# Tuning a nanobody against a Sphingobacterium NTF2 family protein

The target is a nuclear transport factor 2 family protein from Sphingobacterium.

Target sequence: MTTMNYSIAIIQAIHTFVNAADTRNTFVLAAVMHDAYQNIQDGFFEQKGIFIFSKTRYIELIETKRFGGSPRTIKIESIDERGNIAIAKVILESELLHFSSNITLVNENSEWKILYNVPSIRKKS

Starting nanobody, numbered sequentially along the chain: EVQLVESGGGLVQTGDSLRLSCAASGSTSGISQWAWFRQAPGKQRELVARVSSSGSTFYADFAKVRFTISRDTAKQTVYLQMSSLRPEDTAVYYCAVLVRGKAYWGQGTQVTVSS

The predicted pose of the binder on its target:
């Protein structure tokens, strides 16, 4: 078991973000996301290109079952913490999908919130 | 800024019905979801029901049969109709809304169900 020395609050914010999306808990999800949140990904289902989803759009995709709703395991590979900004490399796995995500967090008013999520998503073989 | 005021709580007996109301005021444009949560003593706050601005509803398993969420959009009001109340429904019931991804909460209304 690898021991991590990263801030507990950052780890908790990441887990809250992932678990809230997986359980479609839109009120908890909104609380852990920064108001300026952006989800930046290459591709959206069958469409190619860069897609950038705002906080409101991401929550809508969760609510309407376009995103989320499947349990994912969480492996935090690293956290680069620079004061009130953190960048985490996170591996997530569901039954069908593998996610390699860069997640940016910011600390404002003593709360860590998710600002960016940049997933690389592939189907599991 | 949105302000939420719950009403309709009280002391009732097992098997009774009760209707909770929540009126929203202030900057209510952009509300995308209306919800009721509850918190029993010593427990975490849990979702009871929510309804989106498009009319889609979601209920917790314990609420699916006995509770109904509805809206009056003209009055900016959401309701929770509770029937066949049980002692385990005793809790503070909170109204909540999402506005552009930000949650606003009421102060809660107590529901107590005696045996």
């Amino acid at each position: 078991m690898t021991t991590m020395n990263y801030s507990i609050a950052i780890i908790q914010a990441i887990h809250t973000f992932v678990n809230a999306a997986d359980t479609r808990n839109t009120f908890v999800l909104a609380a852990v996301m920064h108001d300026a949140y952006q989800n930046i990904q290459d591709g959206f289902f069958e469409q190619k290109g860069i897609f950038i989803f705002s906080k409101t759009r991401y929550i809508e995709l969760i609510e309407t079952k376009r995103f989320g709703g499947s349990p994912r395991t969480i492996k935090i590979e690293s956290i680069d913490e620079r004061g009130n900004i953190a960048i985490a490399k996170v591996i997530l796995e569901s039954e069908l999908l593998h996610f390699s995500s860069n997640i940016t967090l910011v600390n404002e008013n003593s709360e860590w919130k998710i600002l960016y999520n940049v997933p690389s998503i592939r189907k599991k073989s | 800024e949105v302000q939420l005021v719950e009403s309709g709580g009280g002391l009732v007996q097992t098997g009774d019905s009760l209707r909770l109301s929540c009126a929203a005021s202030g900057s209510t444009s952009g509300i995308s979801q209306w919800a009721w949560f509850r918190q029993a003593p010593g427990k975490q706050r849990e979702l009871v029901a929510r309804v989106s601005s498009s009319g889609s509803t979601f209920y917790a398993d314990f609420a699916k049969v006995r509770f109904t969420i509805s809206r009056d959009t003209a009055k900016q009001t959401v309701y929770l109709q509770m029937s066949s109340l049980r002692p385990e429904d005793t809790a503070v019931y909170y109204c909540a809304v999402l506005v552009r991804g930000k949650a606003y909460w009421g102060q809660g209304t107590q529901v107590t169900v005696s045996s």

None of these binders has been made or tested, so every structure and binding effect here is a prediction.

## CDR1, CDR2 and the tip of CDR3

Round 1 puts p.Gln33Glu in CDR1 and p.Arg100Val in CDR3, and with this pair, affinity for the target will probably drop sharply. In the starting binder, Gln33 hydrogen bonds to the target's Thr26 and lies against its Phe27 and Glu63, while Arg100 only grazes target Thr56. The variant has no reliable docked pose. A new negative charge beside Glu63 is a reasonable suspect, although the two substitutions can't be separated. The starting sequence remains the working design.

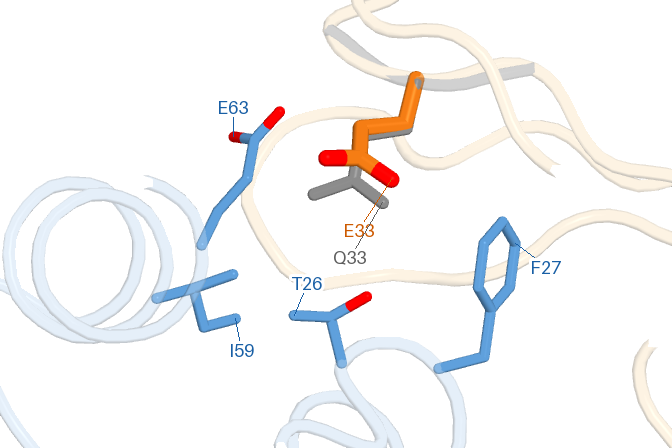
Here p.Gln33Glu is overlaid on the starting pose near target Thr26, Phe27, Ile59 and Glu63, with the old side chain gray, the new one orange and target residues blue. In every panel, a dashed line is a polar contact in that particular model; the discussion ignores those that don't recur across predictions.

Round 2 combines p.Arg50Ile in CDR2 with p.Gly101Phe in CDR3, and the predicted interface afterwards is far more stable. Arg50 hardly reaches the target's Arg24 and Thr26, whereas Ile50 sits against its Phe27. Gly101 offers a backbone hydrogen bond to target Lys55; Phe101 instead lays its ring along a target helix, over Thr56, Ile59, Glu60 and Glu63. Both changes plausibly bury more nonpolar surface.

The pose also shifts. In the binder's framework, Phe37 picks up target Ala31, Gln44 picks up Ala9, and Gln39 hydrogen bonds to the backbone of Ser110, while binder Gln33 and Leu98 let go of Thr26. The credit belongs to the pair, and both substitutions enter the working design.

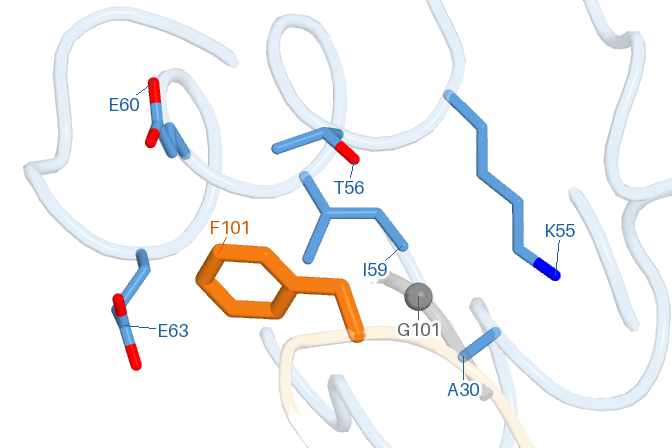
The p.Gly101Phe site is shown with target Ala30, Lys55, Thr56, Ile59, Glu60 and Glu63.

Round 3 tries p.Leu98Trp and p.Phe101Ile, both in CDR3. Think of them as a major downgrade to predicted binding. Leu98 had been resting on target Phe27 and Phe101 on the Thr56 helix, but now the model cannot place the binder with any certainty. Tryptophan may be too bulky for the first site, or branched isoleucine a poor stand-in for a flat ring at the second. Neither is kept.

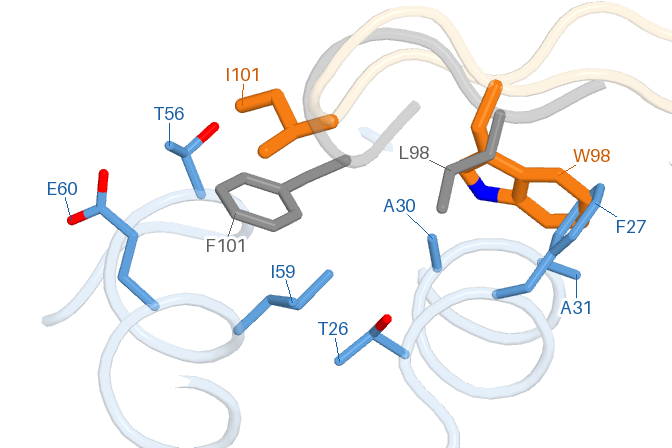
Both p.Phe101Ile and p.Leu98Trp are overlaid on the earlier pose, with target Thr26, Phe27, Ala30, Ala31, Thr56, Ile59 and Glu60.

## The sides of CDR3 and the neighboring loops

Round 4 brings p.Leu98Met and p.Ala103Leu, and the binder's modelled hold on the target loosens. Locally the packing looks richer: Met98 adds target Thr26 to Phe27, and Leu103 covers Phe27 and Ala30 as well as the Ala31 that alanine touched. Farther away, though, binder Gln39 loses its hydrogen bond to target Ser110 and Gln44 loses its grip on Gln12, both now leaning on Glu111. My reading is that the new side chains nudge the framework out of its preferred seat. The working design stays as it is.

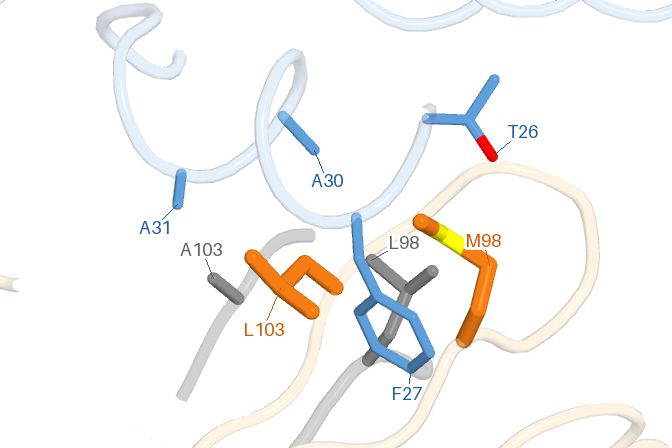
The p.Leu98Met and p.Ala103Leu sites appear beside target Thr26, Phe27, Ala30 and Ala31.

Round 5 changes CDR1 with p.Gln33Tyr and p.Trp34Leu, after which affinity is expected to fall steeply. Gln33 had been lying against target Phe27, which Trp34 only brushes, and the variant yields no dependable complex. Tyrosine could crowd Phe27. Alternatively, since this tryptophan is at a position that usually faces into a nanobody's core, shrinking it could unsettle the loop. Both are dropped.

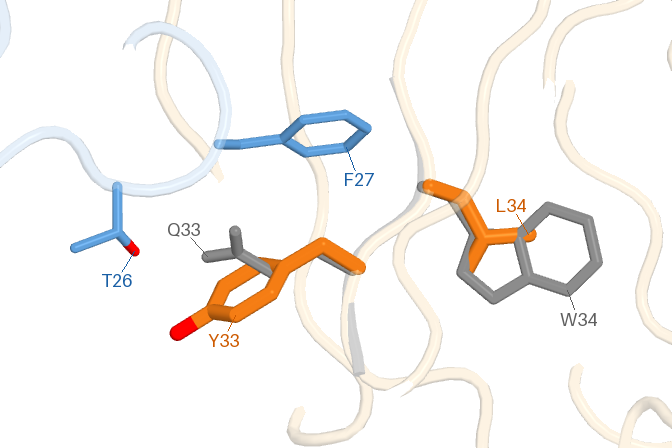
This view overlays p.Gln33Tyr and p.Trp34Leu on the earlier pose, next to target Thr26 and Phe27.

In round 6, the interface after p.Ile50Thr and p.Leu98Ile is plausibly much less stable. Both original residues touch target Phe27, and with both replaced, no convincing pose emerges. Threonine puts a hydroxyl into a greasy contact, and isoleucine moves leucine's branch closer to the backbone, so either could spoil the fit around the ring. The working design keeps Ile50 and Leu98.

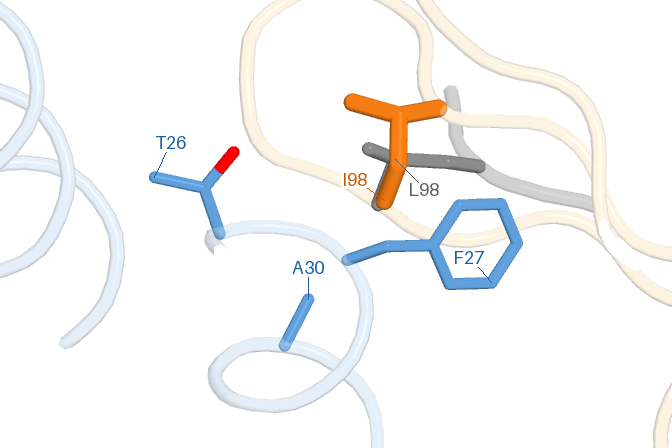
The p.Leu98Ile site is drawn with target Thr26, Phe27 and Ala30.

Round 7 is p.Leu98Lys alone, and you can think of it as a predicted upgrade to binding. Where leucine touches only target Phe27, lysine runs along both Thr26 and Phe27 and ends in a salt bridge with Glu63. Binder Phe101 gives up its own contact with Glu63. Lysine probably suits this spot because its hydrocarbon stem does leucine's job while its charged tip meets an acid at the edge of the patch. Lys98 joins the working design.

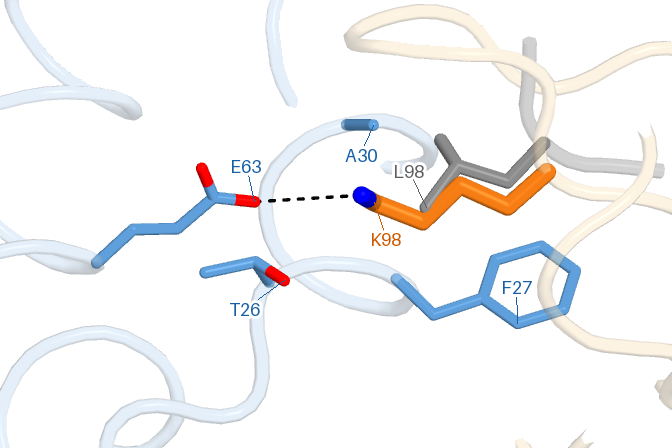
The p.Leu98Lys site is shown among target Thr26, Phe27, Ala30 and Glu63.

With p.Val97Tyr and p.Lys98His in round 8, the computed hold on the target is essentially unchanged. Binder position 97 only skims target Phe27, whether valine or tyrosine. His98 keeps the packing against Thr26 and Phe27 without the salt bridge, and binder Ala103 gains a contact with Phe27. So the charge pair appears dispensable, at least alongside Tyr97. With no clear gain, the working design retains Val97 and Lys98.

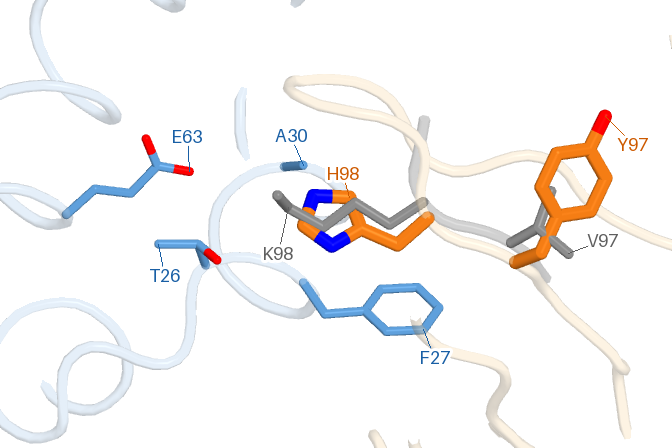
The p.Lys98His and p.Val97Tyr sites appear with target Thr26, Phe27, Ala30 and Glu63.

## CDR2 and the base of CDR3

Round 9 introduces p.Ile50Tyr and p.Ala103Tyr, and affinity will probably decrease. Tyr103 trades alanine's contact with target Ala31 for hydrogen bonds to Thr26, including its backbone, and packing across Thr26, Phe27, Ala30 and Ile59. Binder Phe101 also regains Glu63. However, Tyr50 is nearly out of touch with Phe27, Lys98 comes off Thr26, and binder Gln44 loses its backbone hydrogen bond to target Gln12 and its contact with Ala13. As in round 4, a larger residue at 103 comes with losses in the framework, which may outweigh the local gains. The pair is set aside.

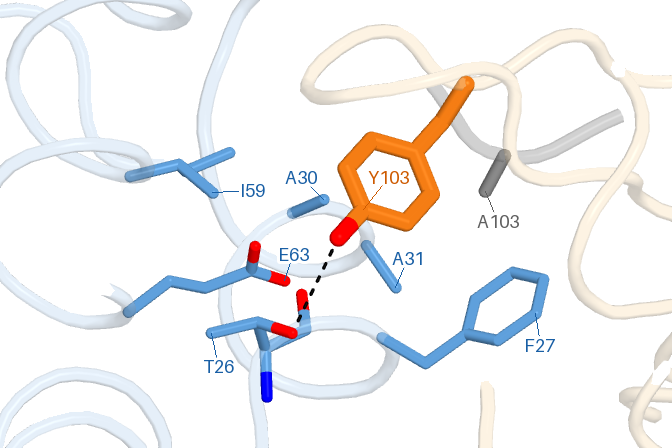
The p.Ala103Tyr site is drawn with target Thr26, Phe27, Ala30, Ala31, Ile59 and Glu63.

Round 10 makes the single substitution p.Ala96Gln, and the predicted interface is far less stable. Ala96, at the base of CDR3, has its methyl group directly against target Phe27. With glutamine there, the binder finds no well-defined pose. The likely reason is that a longer, polar side chain takes up room the target's ring needs. Ala96 stays.

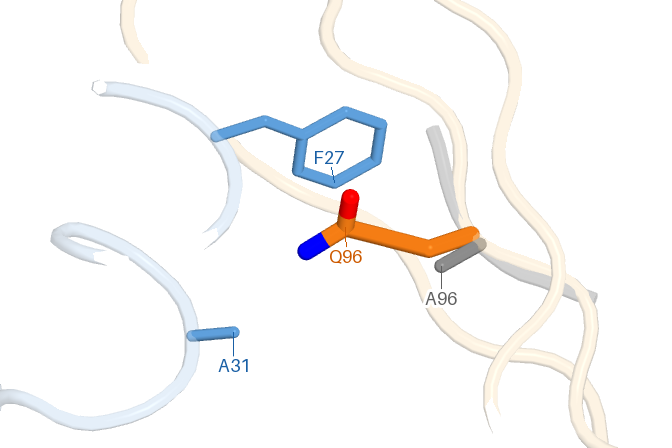
Here p.Ala96Gln is overlaid on the earlier pose beside target Phe27 and Ala31.

## The tip of CDR3 and the residues around it

Round 11 pairs p.Gln33Leu with p.Phe101Arg, which the prediction treats as a severe downgrade to binding. Before the change, Gln33 touches target Phe27 and Phe101 covers Thr56, Ile59 and Glu60; after it, there is no trustworthy pose to inspect. Arginine might look attractive near the target's glutamates, but it is a flexible, charged replacement for a ring lying on Ile59. Leu33 may share the blame, and neither is carried forward.

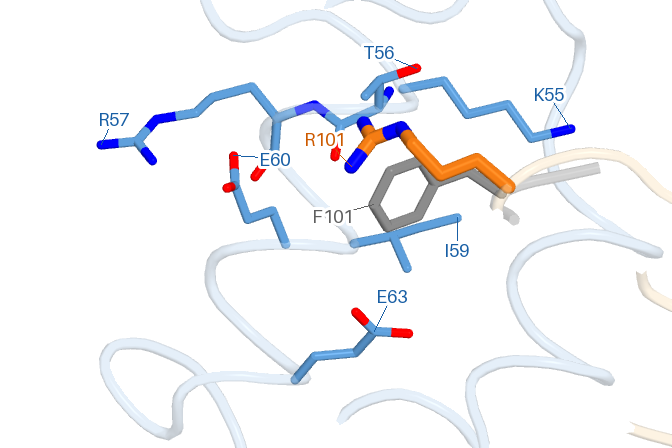
The p.Phe101Arg substitution is overlaid on the earlier pose with target Lys55, Thr56, Arg57, Ile59, Glu60 and Glu63.

With p.Phe101Leu alone in round 12, the binder's hold is predicted to loosen. Leucine still reaches target Thr56 and Ile59 but falls short of Glu60. Elsewhere, binder Lys98 gains a hydrogen bond to target Thr26, and Ala103 slips off Ala31. This suggests that a smaller hydrophobic side chain does part of the job, while the broad ring covers the helix better. The working design keeps Phe101.

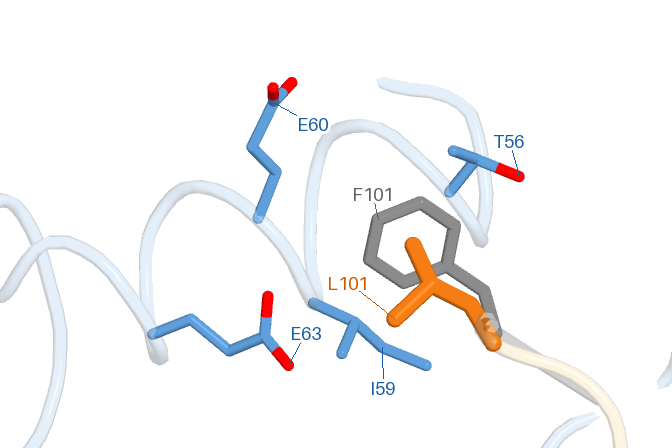
The p.Phe101Leu site is shown against target Thr56, Ile59, Glu60 and Glu63.

In round 13, given p.Ile50Val and p.Ala103Asn, affinity will probably fall a long way. Val50 still touches target Phe27. Asn103 leaves Ala31 to lie against Phe27 and hydrogen bond to its backbone, while binder Phe37 adds target Val28 and Phe101 adds Glu63. Yet binder Gln44 loses both Gln12 and Ala13 on the target. Every enlargement of position 103 has now cost Gln44 its hydrogen bond to Gln12, though always with a second substitution present. This pair is discarded too.

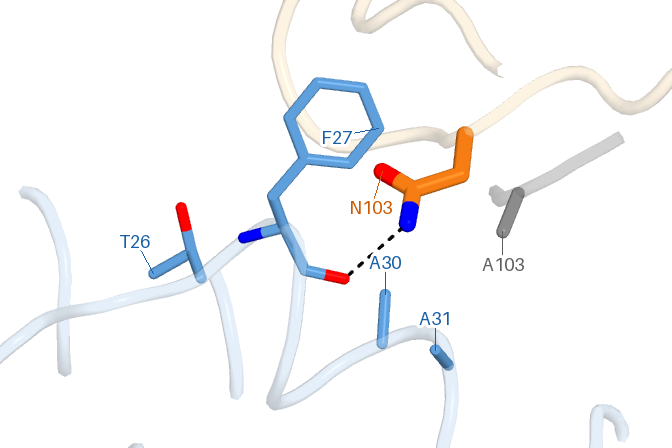
The p.Ala103Asn site appears with target Thr26, Phe27, Ala30 and Ala31.

Round 14 restores the starting residue with p.Phe101Gly, and the modelled interface is much less stable. The ring that covered target Thr56, Ile59 and Glu60 is gone, and no credible pose remains, even with Ile50 and Lys98 in place. This isolates Phe101 as a major contributor to the working design, presumably through buried surface and perhaps a less floppy loop. It is retained.

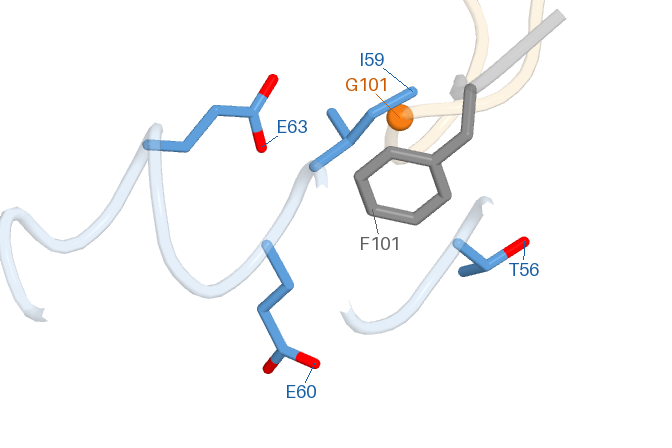
The p.Phe101Gly site is drawn with target Thr56, Ile59, Glu60 and Glu63.

Round 15 combines p.Ile50Val and p.Phe101His; think of it as a large predicted downgrade to binding. The contacts don't explain this one, since Val50 still meets target Phe27 and His101 still spans Thr56, Ile59 and Glu60. Both side chains are smaller and less hydrophobic than those they replace, so the same contacts may be worth less. The working design is unchanged.

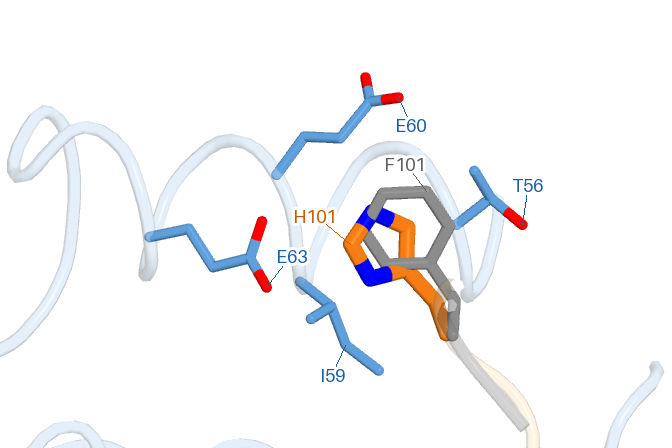
The p.Phe101His site is shown beside target Thr56, Ile59, Glu60 and Glu63.

## The CDR2 edge

With p.Ile50Phe and p.Phe58Thr in round 16, the expected hold on the target loosens. Phe50 keeps isoleucine's contact with target Phe27 and extends to Asn25. Binder Phe58 only just reaches Asn25, and Thr58 makes no consistent contact. Those small changes give no clear cause, though a ring at 50 may fit less comfortably than isoleucine. Neither substitution is adopted.

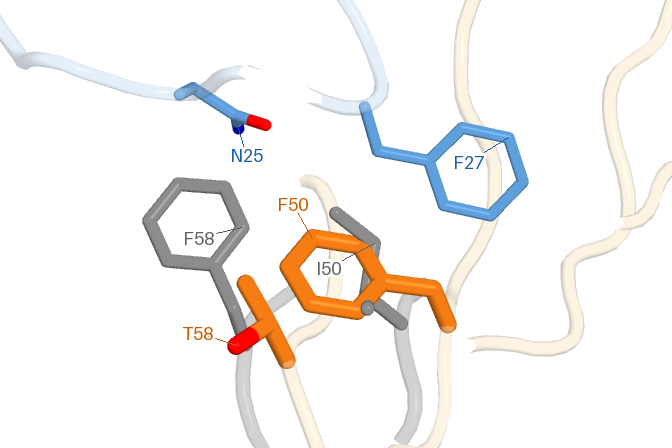
The p.Ile50Phe and p.Phe58Thr sites appear with target Asn25 and Phe27.

## The complete interface

The best design overall is the one from round 7, carrying p.Arg50Ile, p.Leu98Lys and p.Gly101Phe. It is predicted to bind far better than the starting nanobody, with a confidently modelled interface.

Final sequence: EVQLVESGGGLVQTGDSLRLSCAASGSTSGISQWAWFRQAPGKQRELVAIVSSSGSTFYADFAKVRFTISRDTAKQTVYLQMSSLRPEDTAVYYCAVKVRFKAYWGQGTQVTVSS

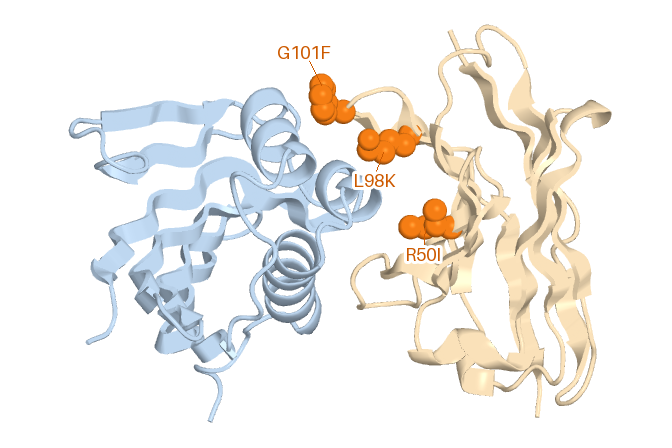
The whole final complex is shown with the target pale blue, the binder pale orange and the side chains that differ from the start as orange spheres.

The predictions favor a close-fitting pocket for the target's Phe27, lined by binder Gln33, Ala35, Phe37, Ile50, Ala96 and Lys98. Position 96 prefers tiny alanine to glutamine. Isoleucine at 50 and glutamine at 33 are the safest choices, although their alternatives were only tried in pairs. At 98, the models like a side chain that lies along Thr26 and Phe27, with lysine also reaching Glu63 and histidine a possible alternative. At 101, they favor a broad, nonpolar ring over the target's Thr56, Ile59 and Glu60.

The framework carries the rest: binder Gln39 meets target Ser110, Gln44 sits among Ala9, Gln12, Ala13 and Trp112, Arg45 forms a salt bridge with Glu111, Leu47 touches Val28 and Trp105 touches Ala31. The predictions argue against shrinking Phe101, crowding Phe27 or enlarging Ala103, whose replacements gain local contacts in variants that lose part of that framework grip.